An antibody Fv against a single-stranded DNA-binding protein from Erysipelotrichaceae

The surface covered by the antibody consisted of neighbouring strands, their flanking loops and a little of a helix, and mixed charged side chains with small hydrophobic patches. All structures and outcomes here were computed, and none was checked by experiment.

Target sequence: MINYMMLEGRLINDPQPIKLEKNLKLQFQLEFNYFGNKTGVINCSVWNEKAKELTYLEKGMKIVAAGSLVPLEWDNKKTGLKSHGHEFRITDARKID

Starting antibody: VH: QVQLVQSGAEVKKPGSSVKVSCKASGGSLNDFAISWVRQAPGQGLEWMGWIWPRFDFANYAQKFQGRVIITADESSNTAYMELNSLKSEDTAVYYCAKIAEDIVSEEEAILLPLLDIWGQGTMVTVSS VL: DIVLTQTPLSLPVSLGDQASISCRSSQSLLGNNGDNFLHWYLQKPGQSPKLLIYKASNRFSGVPDRFSGSGSGTDFTLKISRVEAEDLGVYFCSQGMNISSITFGAGTKLELK

Folding the sequences together gives this model.
């Protein structure tokens, strides 16, 4: 079963470095186009050695990224129900101009 | 809680190198990131770079790239900053400082680029 | 790079005065989560800098409530409601929007008239 995604997008915030137990996570959001002129935003994560390589990224930079779609769940304290989301777990990326 | 104690003052000749130490106590160096900042006499503060020892990950300010090396030794709980090819304009007090974290849980923290605990500073004088 | 401009560079006061220090950023320091990544440090004479205010308005542990920070985006203010002798020194603003770049203002010297 295939789980693979590639997006060209622009960072809308500076990456946040996160310590999660023994793992380094870099977190940011990408704005991407769909249906020509429409835009969307996706949460992105990069881990460990690839996170170190991508710390140079800044808000406004354009990249081509490849990775997989990862589901997220958390407890919503306002509703008492599980909330659902997704993140783009990037395994490779390149800055473009 | 966490304290940072730096090595003593140094007098250096132009063209040489200096290595300043920063020993942590009250916590393990692997549990946080250390930044280095300098201050020339009568001047402001200038960020040099940082290291996150748990990940063997260092990052340097563009101005110092190629001249500064930031390292850590877990066994001695000590971080180091080495500045090469010294010039008179490198005369300054050099500080190590802990980078703050936003604690999300026992196992998750977000690195927050601000400096909450500072060492006492190390004067480095470069004289011709 | 983000440039921070502090005014004034020197602020002569009498003890008991209210003091106000401005920091202006060349770019917005407002993050996606609503936090402003602008911080204030105090360097007393002969000492290392110490964190005073973080994220524009939060006092660090042990900082007296006569210190307050305000502002958002590009314009920030540090106020001291009644200056005490222990408050004398140089105040620096700093930004930490990006892990790869930390910058400081030039400093404001709070000194007796």
């Amino acid at each position: 079963m295939i789980n693979y995604m590639m997006l060209e997008g622009r960072l809308i915030n500076d990456p946040q470095p996160i310590k999660l137990e023994k793992n380094l996570k870099l977190q940011f959001q990408l704005e991407f186009n769909y249906f020509g002129n429409k835009t969307g935003v996706i949460n992105c994560s990069v881990w460990n050695e690839k996170a170190k390589e991508l710390t140079y990224l800044e808000k406004g930079m354009k990249i081509v990224a490849a990775g997989s779609l990862v589901p997220l769940e958390w407890d919503n304290k306002k509703t008492g129900l599980k909330s659902h989301g997704h993140e783009f777990r990037i395994t490779d990326a390149r800055k473009i101009d | 809680q966490v304290q940072l104690v730096q090595s003593g003052a140094e007098v250096k000749k132009p063209g040489s190198s200096v290595k300043v130490s920063c020993k942590a106590s009250g916590g393990s160096l692997n549990d946080f990131a250390i930044s280095w900042v300098r201050q020339a006499p009568g001047q402001g503060l200038e960020w040099m770079g940082w290291i996150w020892p748990r990940f063997d990950f260092a990052n340097y300010a563009q101005k110092f790239q190629g001249r500064v090396i930031i390292t850590a030794d877990e066994s001695s709980n000590t971080a180091y900053m080495e500045l090469n090819s010294l010039k008179s304009e490198d005369t300054a007090v050099y500080y190590c400082a802990k980078i703050a974290e936003d604690i999300v849980s026992e196992e998750e923290a977000i690195l927050l680029p601000l400096l909450d605990i500072w060492g006492q500073g190390t004067m480095v004088t470069v004289s011709s | 790079d983000i440039v921070l401009t502090q005014t004034p560079l020197s602020l002569p006061v009498s003890l008991g005065d209210q003091a106000s220090i401005s920091c202006r950023s060349s770019q917005s320091l407002l993050g996606n989560n609503g936090d402003n990544f602008l911080h204030w440090y105090l360097q007393k004479p002969g000492q290392s800098p110490k964190l005073l205010i973080y994220k524009a308005s939060n006092r660090f542990s042990g900082v007296p409530d006569r210190f307050s920070g305000s502002g958002s985006g590009t314009d920030f203010t540090l106020k001291i409601s009644r200056v005490e002798a222990e408050d004398l020194g140089v105040y620096f603003c700093s930004q930490g929007m990006n892990i790869s770049s930390i910058t400081f203002g030039a400093g404001t010297k709070l000194e007796l008239k």

Antibody residues are marked HC (heavy chain) or LC (light chain) and numbered sequentially along each chain; unmarked residues belong to the target. Each candidate was compared with the parent sequence, the best design up to that point.

1. The candidate combined HC D31G, F55Y and E107Q with LC S100G. HC Phe55 had lain against Lys19, Lys22, Asn23 and Leu24, while HC Asp31, HC Glu107 and LC Ser100 had hydrogen-bonded to Lys19, Glu21 and Thr55, respectively. The edits were predicted to destabilize the complex greatly. No reliable binding mode emerged, leaving the cause open.

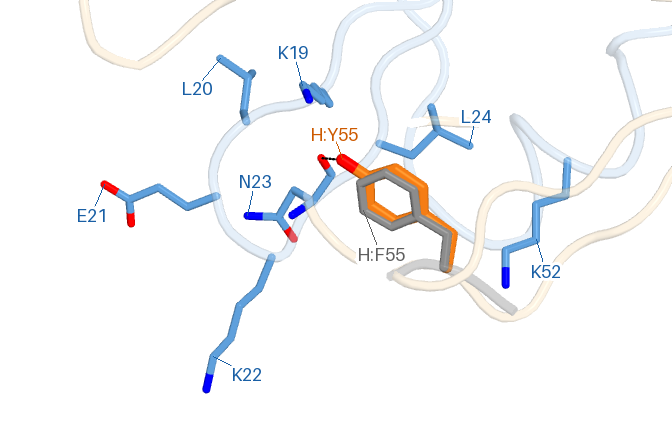
HC F55Y near target Lys19, Leu24 and Lys52, with the old side chain gray, the new one orange and the target blue. These views use one predicted model apiece and draw its polar contacts as dashes; the description keeps to bonds found in a majority of the models.

2. HC F57M, A109V and L111E accompanied LC N32Y. HC Phe57 had covered Leu24, Lys52 and Thr55; HC Ala109 and Leu111 had paired with the backbone of Lys19 and Pro17; LC Asn32 had touched Asn13 and Gln29. A large destabilization was predicted, with uncertain geometry. Placing a carboxylate against the nonpolar Pro17 may have contributed.

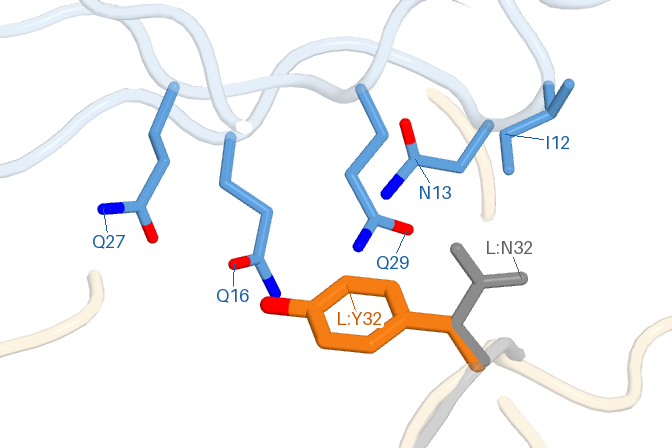
LC N32Y, overlaid on the parent's pose, near target Asn13 and Gln29.

3. HC F55Y recurred with LC N32D and N98Q, altering the ring beside Leu24 and the asparagines hydrogen-bonded to Gln29 and Asp14. Though conservative, the edits were predicted to destabilize the complex severely. The antibody could not be placed reliably; perhaps these polar contacts were sensitive to charge and reach.

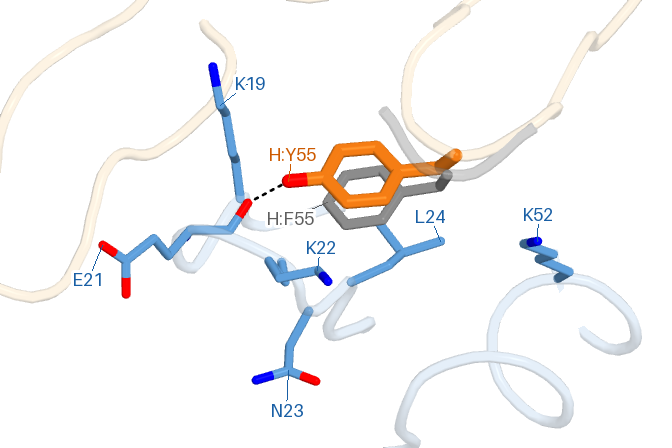
HC F55Y among target Lys19, Lys22, Asn23 and Leu24.

4. HC F57I, E108G and A109K replaced the ring over Leu24 and Thr55, the glutamate against Ile18 and Leu20, and the alanine paired with Lys19. Predicted stability fell sharply, and no dependable model resulted. Glycine may have loosened CDR-H3 while removing its cover over the hydrophobic pair.

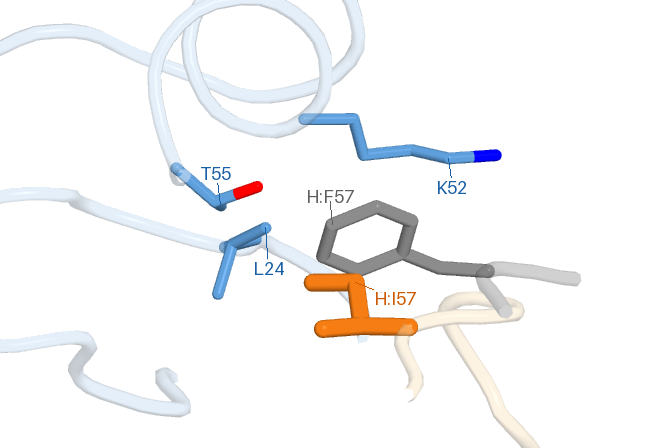
HC F57I beside target Leu24, Lys52 and Thr55.

5. HC D31N and F55H changed neighbours of Lys19, and LC M97V changed a residue grazing Asp14. The complex was predicted to be much destabilized, its arrangement unresolved. Histidine, being smaller and more polar, possibly suited Leu24 less well than phenylalanine.

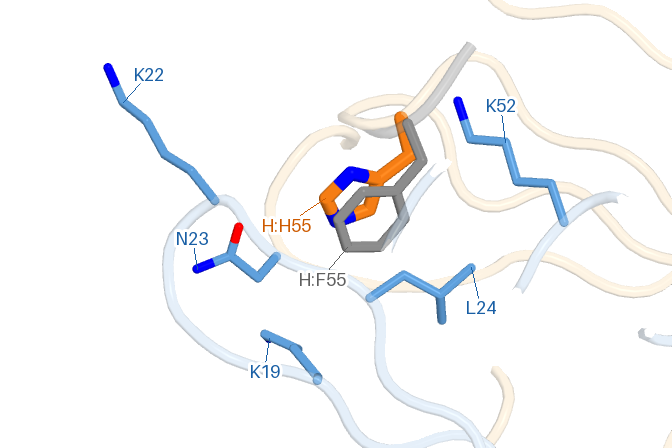
HC F55H near target Lys19, Leu24 and Lys52.

6. The edits were HC R54Y, F55L, N59G and E107I. HC Arg54 had brushed Lys19, Glu21 and Lys22, HC Phe55 had rested on Leu24, HC Asn59 had grazed Thr55, and HC Glu107 had faced Glu21. Together they were predicted to destabilize the complex. Without a trustworthy structure, the loss could not be assigned.

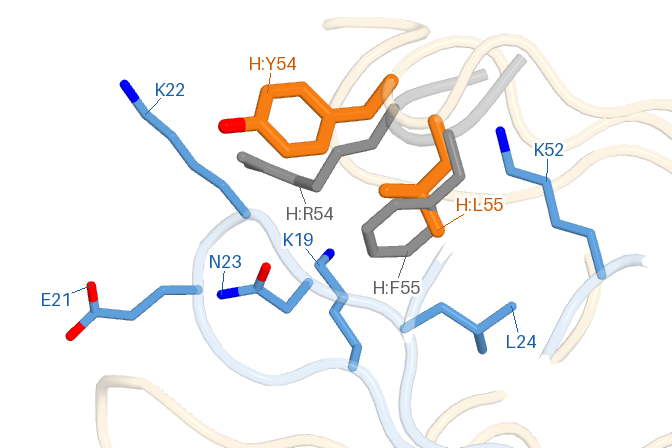
HC F55L and R54Y near target Lys19, Glu21, Lys22 and Leu24.

7. HC D31K, F57R and E108L, with LC N32G, altered the contacts to Lys19, Lys52, Ile18 and Gln29, respectively. Marked destabilization was predicted, again without a settled pose. The new positive charges may have been repelled by the target's lysines.

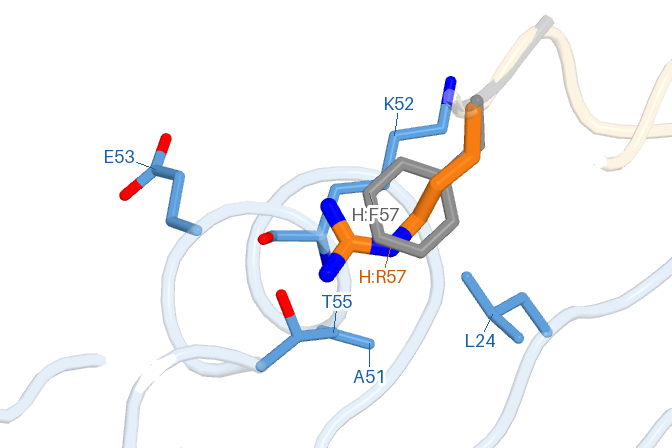
HC F57R, overlaid on the parent's pose, near target Leu24, Lys52 and Thr55.

8. HC F55R, E108T and L111M replaced side chains lying on Leu24, Leu20 and Pro17, while LC N98L replaced the amide bonded to Asp14 and the Leu57 backbone. This candidate was predicted to destabilize the complex heavily. Its contacts were indeterminate, but arginine among lysines and leucine beside an aspartate were plausible mismatches.

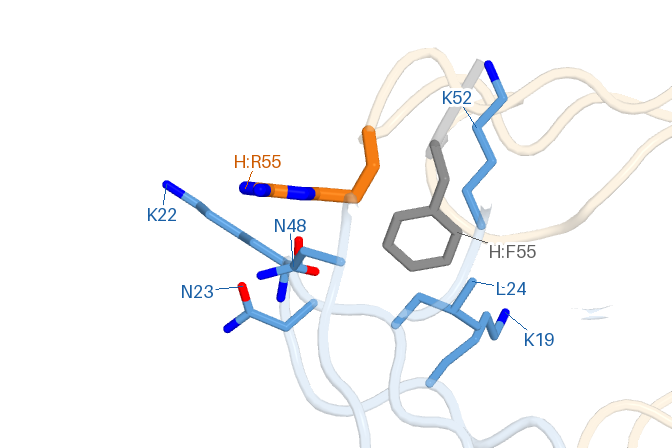
HC F55R among target Lys19, Lys22, Leu24 and Lys52.

9. HC E108V and I110M changed residues resting on Ile18, and LC N32L and I99Q changed those on Asn13 and Pro17. The prediction was a steep loss of stability, with no credible placement. The LC edits may have put nonpolar against polar, and the reverse.

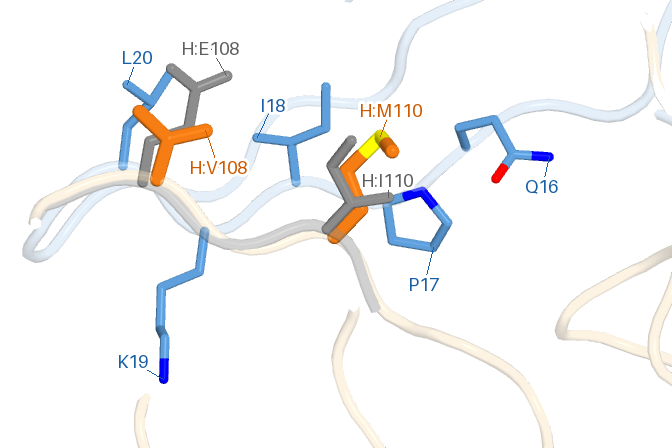
HC I110M and E108V along target Gln16, Ile18 and Leu20.

10. HC R54E and E107R joined LC G31Y and S100R. HC Arg54 had skirted Lys19 and HC Glu107 had sat near Glu21, both like charges. LC Gly31 had lacked a steady contact, and LC Ser100 had bonded to the Thr55 backbone. The set was predicted to stabilize the complex greatly and became the parent sequence. HC Glu54 formed a salt bridge with Lys19, as HC Glu101 lost its own, and HC Arg107 formed one with Glu21. LC Tyr31 hydrogen-bonded to Asn13 and the Asp14 backbone, and LC Arg100 lay on Thr55 and Tyr56. Matched charges and wider coverage probably both helped, though no edit was isolated.

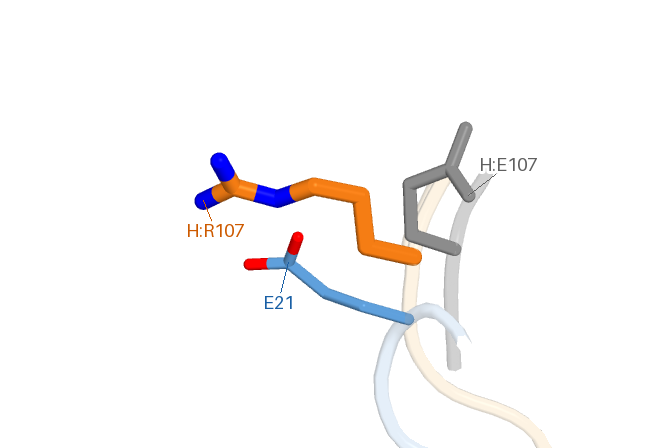
HC E107R beside target Glu21.

11. HC A109Y and I110Y altered the segment running along Gln16, Ile18 and Lys19; LC N98Y and I99V altered residues on Asp14 and on Pro17 and Thr55. Strong destabilization of the complex was predicted. The antibody shifted: HC Tyr110 missed Ile18, LC Val99 missed Thr55, and LC Tyr31 left Asn13. The added rings may have been too bulky for the parent's fit.

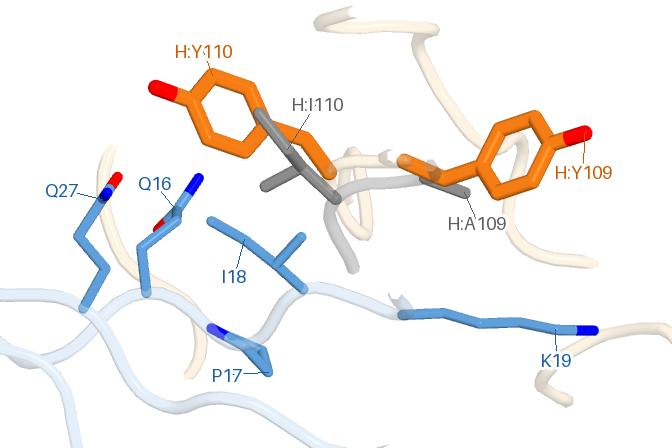
HC I110Y and A109Y near target Gln16, Ile18 and Lys19.

12. The candidate carried HC V104L, A109I and I110R, plus LC N32T. HC Val104 had made no lasting contact, HC Ala109 had paired with Lys19, HC Ile110 had touched Gln16 and Ile18, and LC Asn32 had bonded to Asn13 and Gln29. These edits were predicted to stabilize the complex and were carried forward. HC Leu104 reached Ile18, HC Ile109 and Arg110 preserved the old contacts, and HC Glu108 gained a salt bridge with Lys25. LC Thr32 held Asn13 but released Gln29. Fuller burial of Ile18 and the new ion pair were likely contributors.

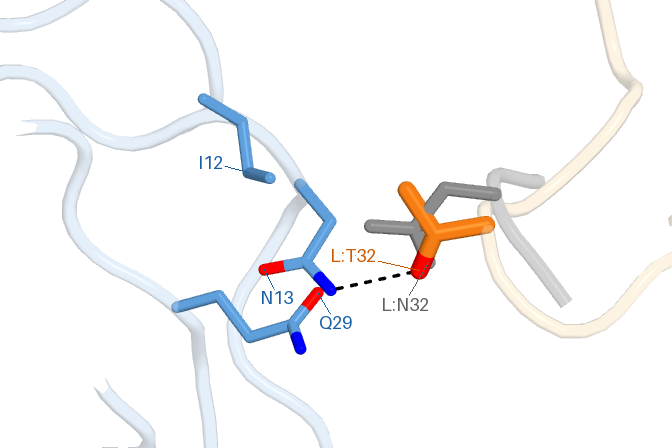
LC N32T near target Asn13 and Gln29.

13. HC W52F, F55L and I109G came with LC M97I. HC Trp52 had spanned Pro17, Lys19 and Leu24, HC Phe55 and Ile109 had also met Lys19, and LC Met97 had skimmed Asp14 and Gln16. The complex was predicted to be destabilized. HC Leu55 and Gly109 kept their partners and LC Ile97 gained a backbone hydrogen bond to Gln16, but HC Phe52 reached only Lys19. The smaller ring probably left hydrophobic surface uncovered.

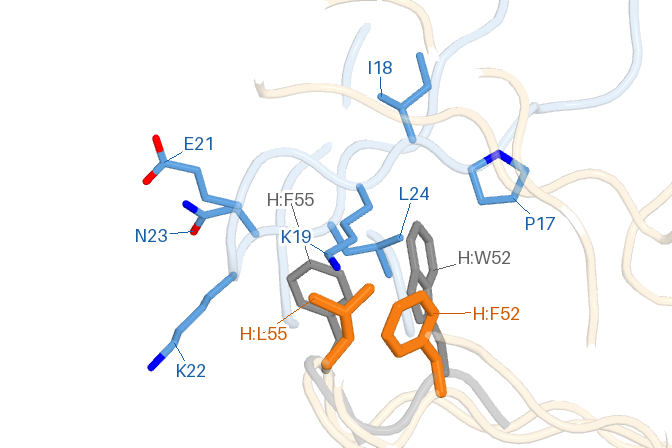
HC F55L and W52F near target Pro17, Lys19 and Leu24.

14. HC A100M and P113L and LC F60Y changed residues with no persistent target contact. The combination was predicted to stabilize the complex and became the parent sequence. The new residues also stayed clear of the target. Elsewhere, LC Phe37 met Gln16 and LC Ile99 met Leu26, while contacts with Asp14 and Tyr56 thinned. The contacts did not clearly explain the gain; altered loop support was one possibility.

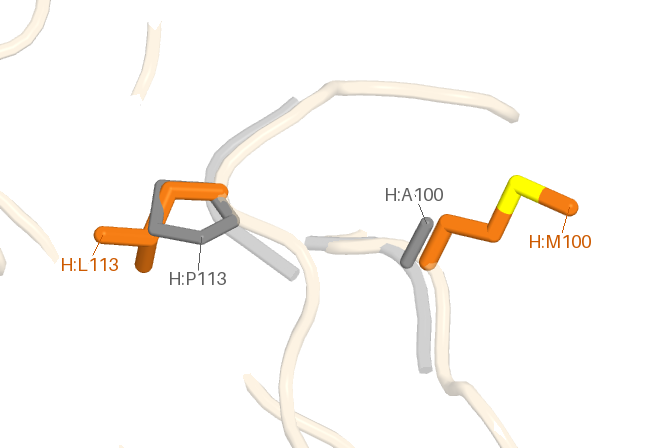
HC P113L and A100M, with no target residue close enough to be drawn.

15. HC L104V, R107E and I109A and LC Y31G restored the starting residues opposite Ile18, Glu21, Lys19 and Asn13, respectively. The reversions were predicted to destabilize the complex. Backbone pairing survived, but HC Val104 and LC Gly31 lost touch with the target, and the salt bridges to Glu21 and Lys25 disappeared. Backbone pairing alone apparently could not make up for those side chains.

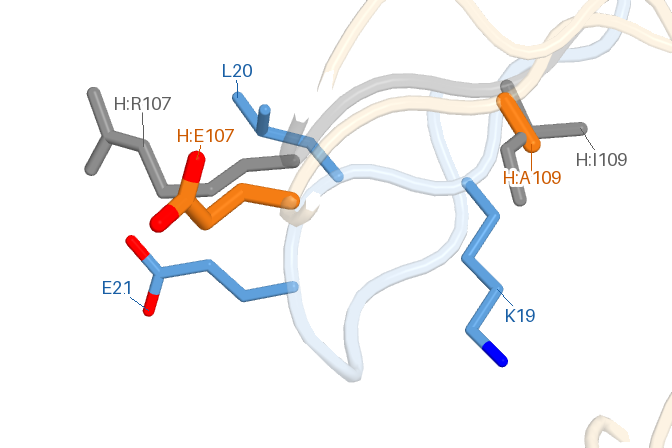
HC R107E and I109A beside target Lys19, Leu20 and Glu21.

16. HC E54N and R110N and LC I99R replaced the acid paired with Lys19, the arginine on Ile18, and the isoleucine among Pro17, Leu26 and Thr55. A pronounced destabilization was predicted. HC Asn54 only grazed Lys19, while HC Asn110 still touched Ile18. LC Arg99 hydrogen-bonded to Thr55 but left Pro17. The new bonds probably failed to repay the lost salt bridge and nonpolar contact.

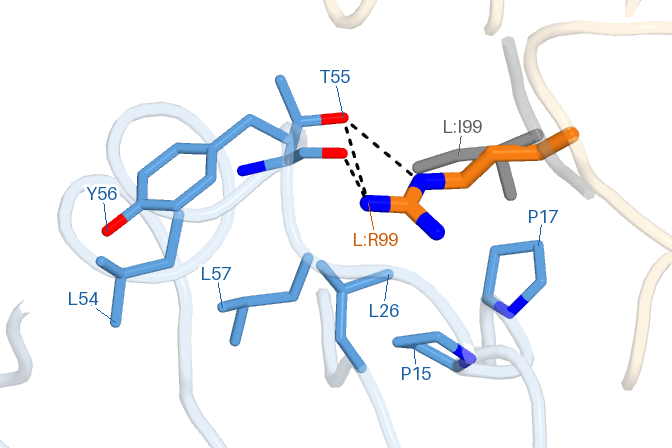
LC I99R near target Pro17, Leu26 and Thr55.

17. HC D56R, F57V and I109G were combined with LC Y31D. HC Asp56 had shared a backbone hydrogen bond with Lys52, HC Phe57 had covered Leu24, Lys52 and Thr55, HC Ile109 had paired with Lys19, and LC Tyr31 had engaged Asn13, Asp14 and Gln16. The edits were predicted to destabilize the complex greatly. HC Arg56 and LC Asp31 disengaged and HC Val57 retained only Lys52, although HC Gly109 stayed paired. Lost aromatic coverage and like charges near Lys52 and Asp14 probably outweighed a new salt bridge from LC Arg100 to Glu58.

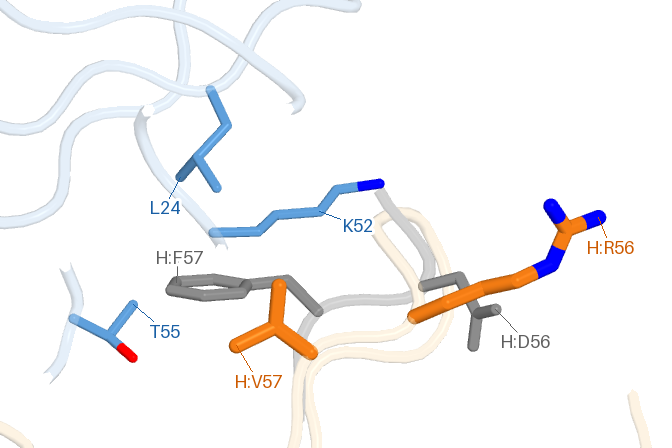
HC F57V and D56R beside target Leu24, Lys52 and Thr55.

Candidate 14 was the best design overall, with a confidently modelled interface and far greater predicted stability than the start. It carried HC R54E, A100M, V104L, E107R, A109I, I110R and P113L, and LC G31Y, N32T, F60Y and S100R.

Final antibody: VH: QVQLVQSGAEVKKPGSSVKVSCKASGGSLNDFAISWVRQAPGQGLEWMGWIWPEFDFANYAQKFQGRVIITADESSNTAYMELNSLKSEDTAVYYCAKIMEDILSEREIRLLLLLDIWGQGTMVTVSS VL: DIVLTQTPLSLPVSLGDQASISCRSSQSLLYTNGDNFLHWYLQKPGQSPKLLIYKASNRYSGVPDRFSGSGSGTDFTLKISRVEAEDLGVYFCSQGMNIRSITFGAGTKLELK

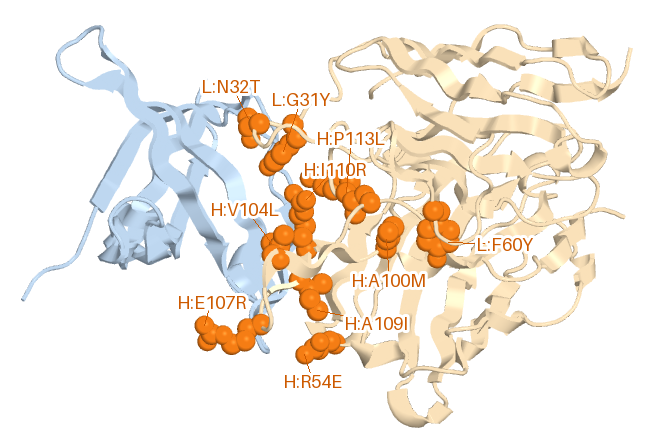
The final complex, with the target pale blue, the antibody pale orange and side chains differing from the start as orange spheres.

Because edits always came in groups, the preferences at single positions remained inferences. The predictions favored a CDR-H3 whose backbone, at HC 107, 109 and 111, paired with Glu21, Lys19 and Pro17. They favored complementary charges around it: an acid at HC 54 for Lys19, a base at HC 107 for Glu21, and glutamate at HC 108 for Lys25. Pro17, Ile18 and Leu24 were best covered by aromatics at HC 52, 55 and 57 and aliphatic side chains at HC 104, HC 111 and LC 99. The polar edge at Asn13 and Asp14 suited tyrosine at LC 31 and small hydrogen-bonding residues at LC 32 and 98, while arginine at LC 100 extended coverage to Tyr56. The changes to avoid, on these predictions, were shrinking the CDR-H2 rings, setting like charges face to face, making the partners of Pro17 polar, and crowding HC 109 and 110 with aromatics.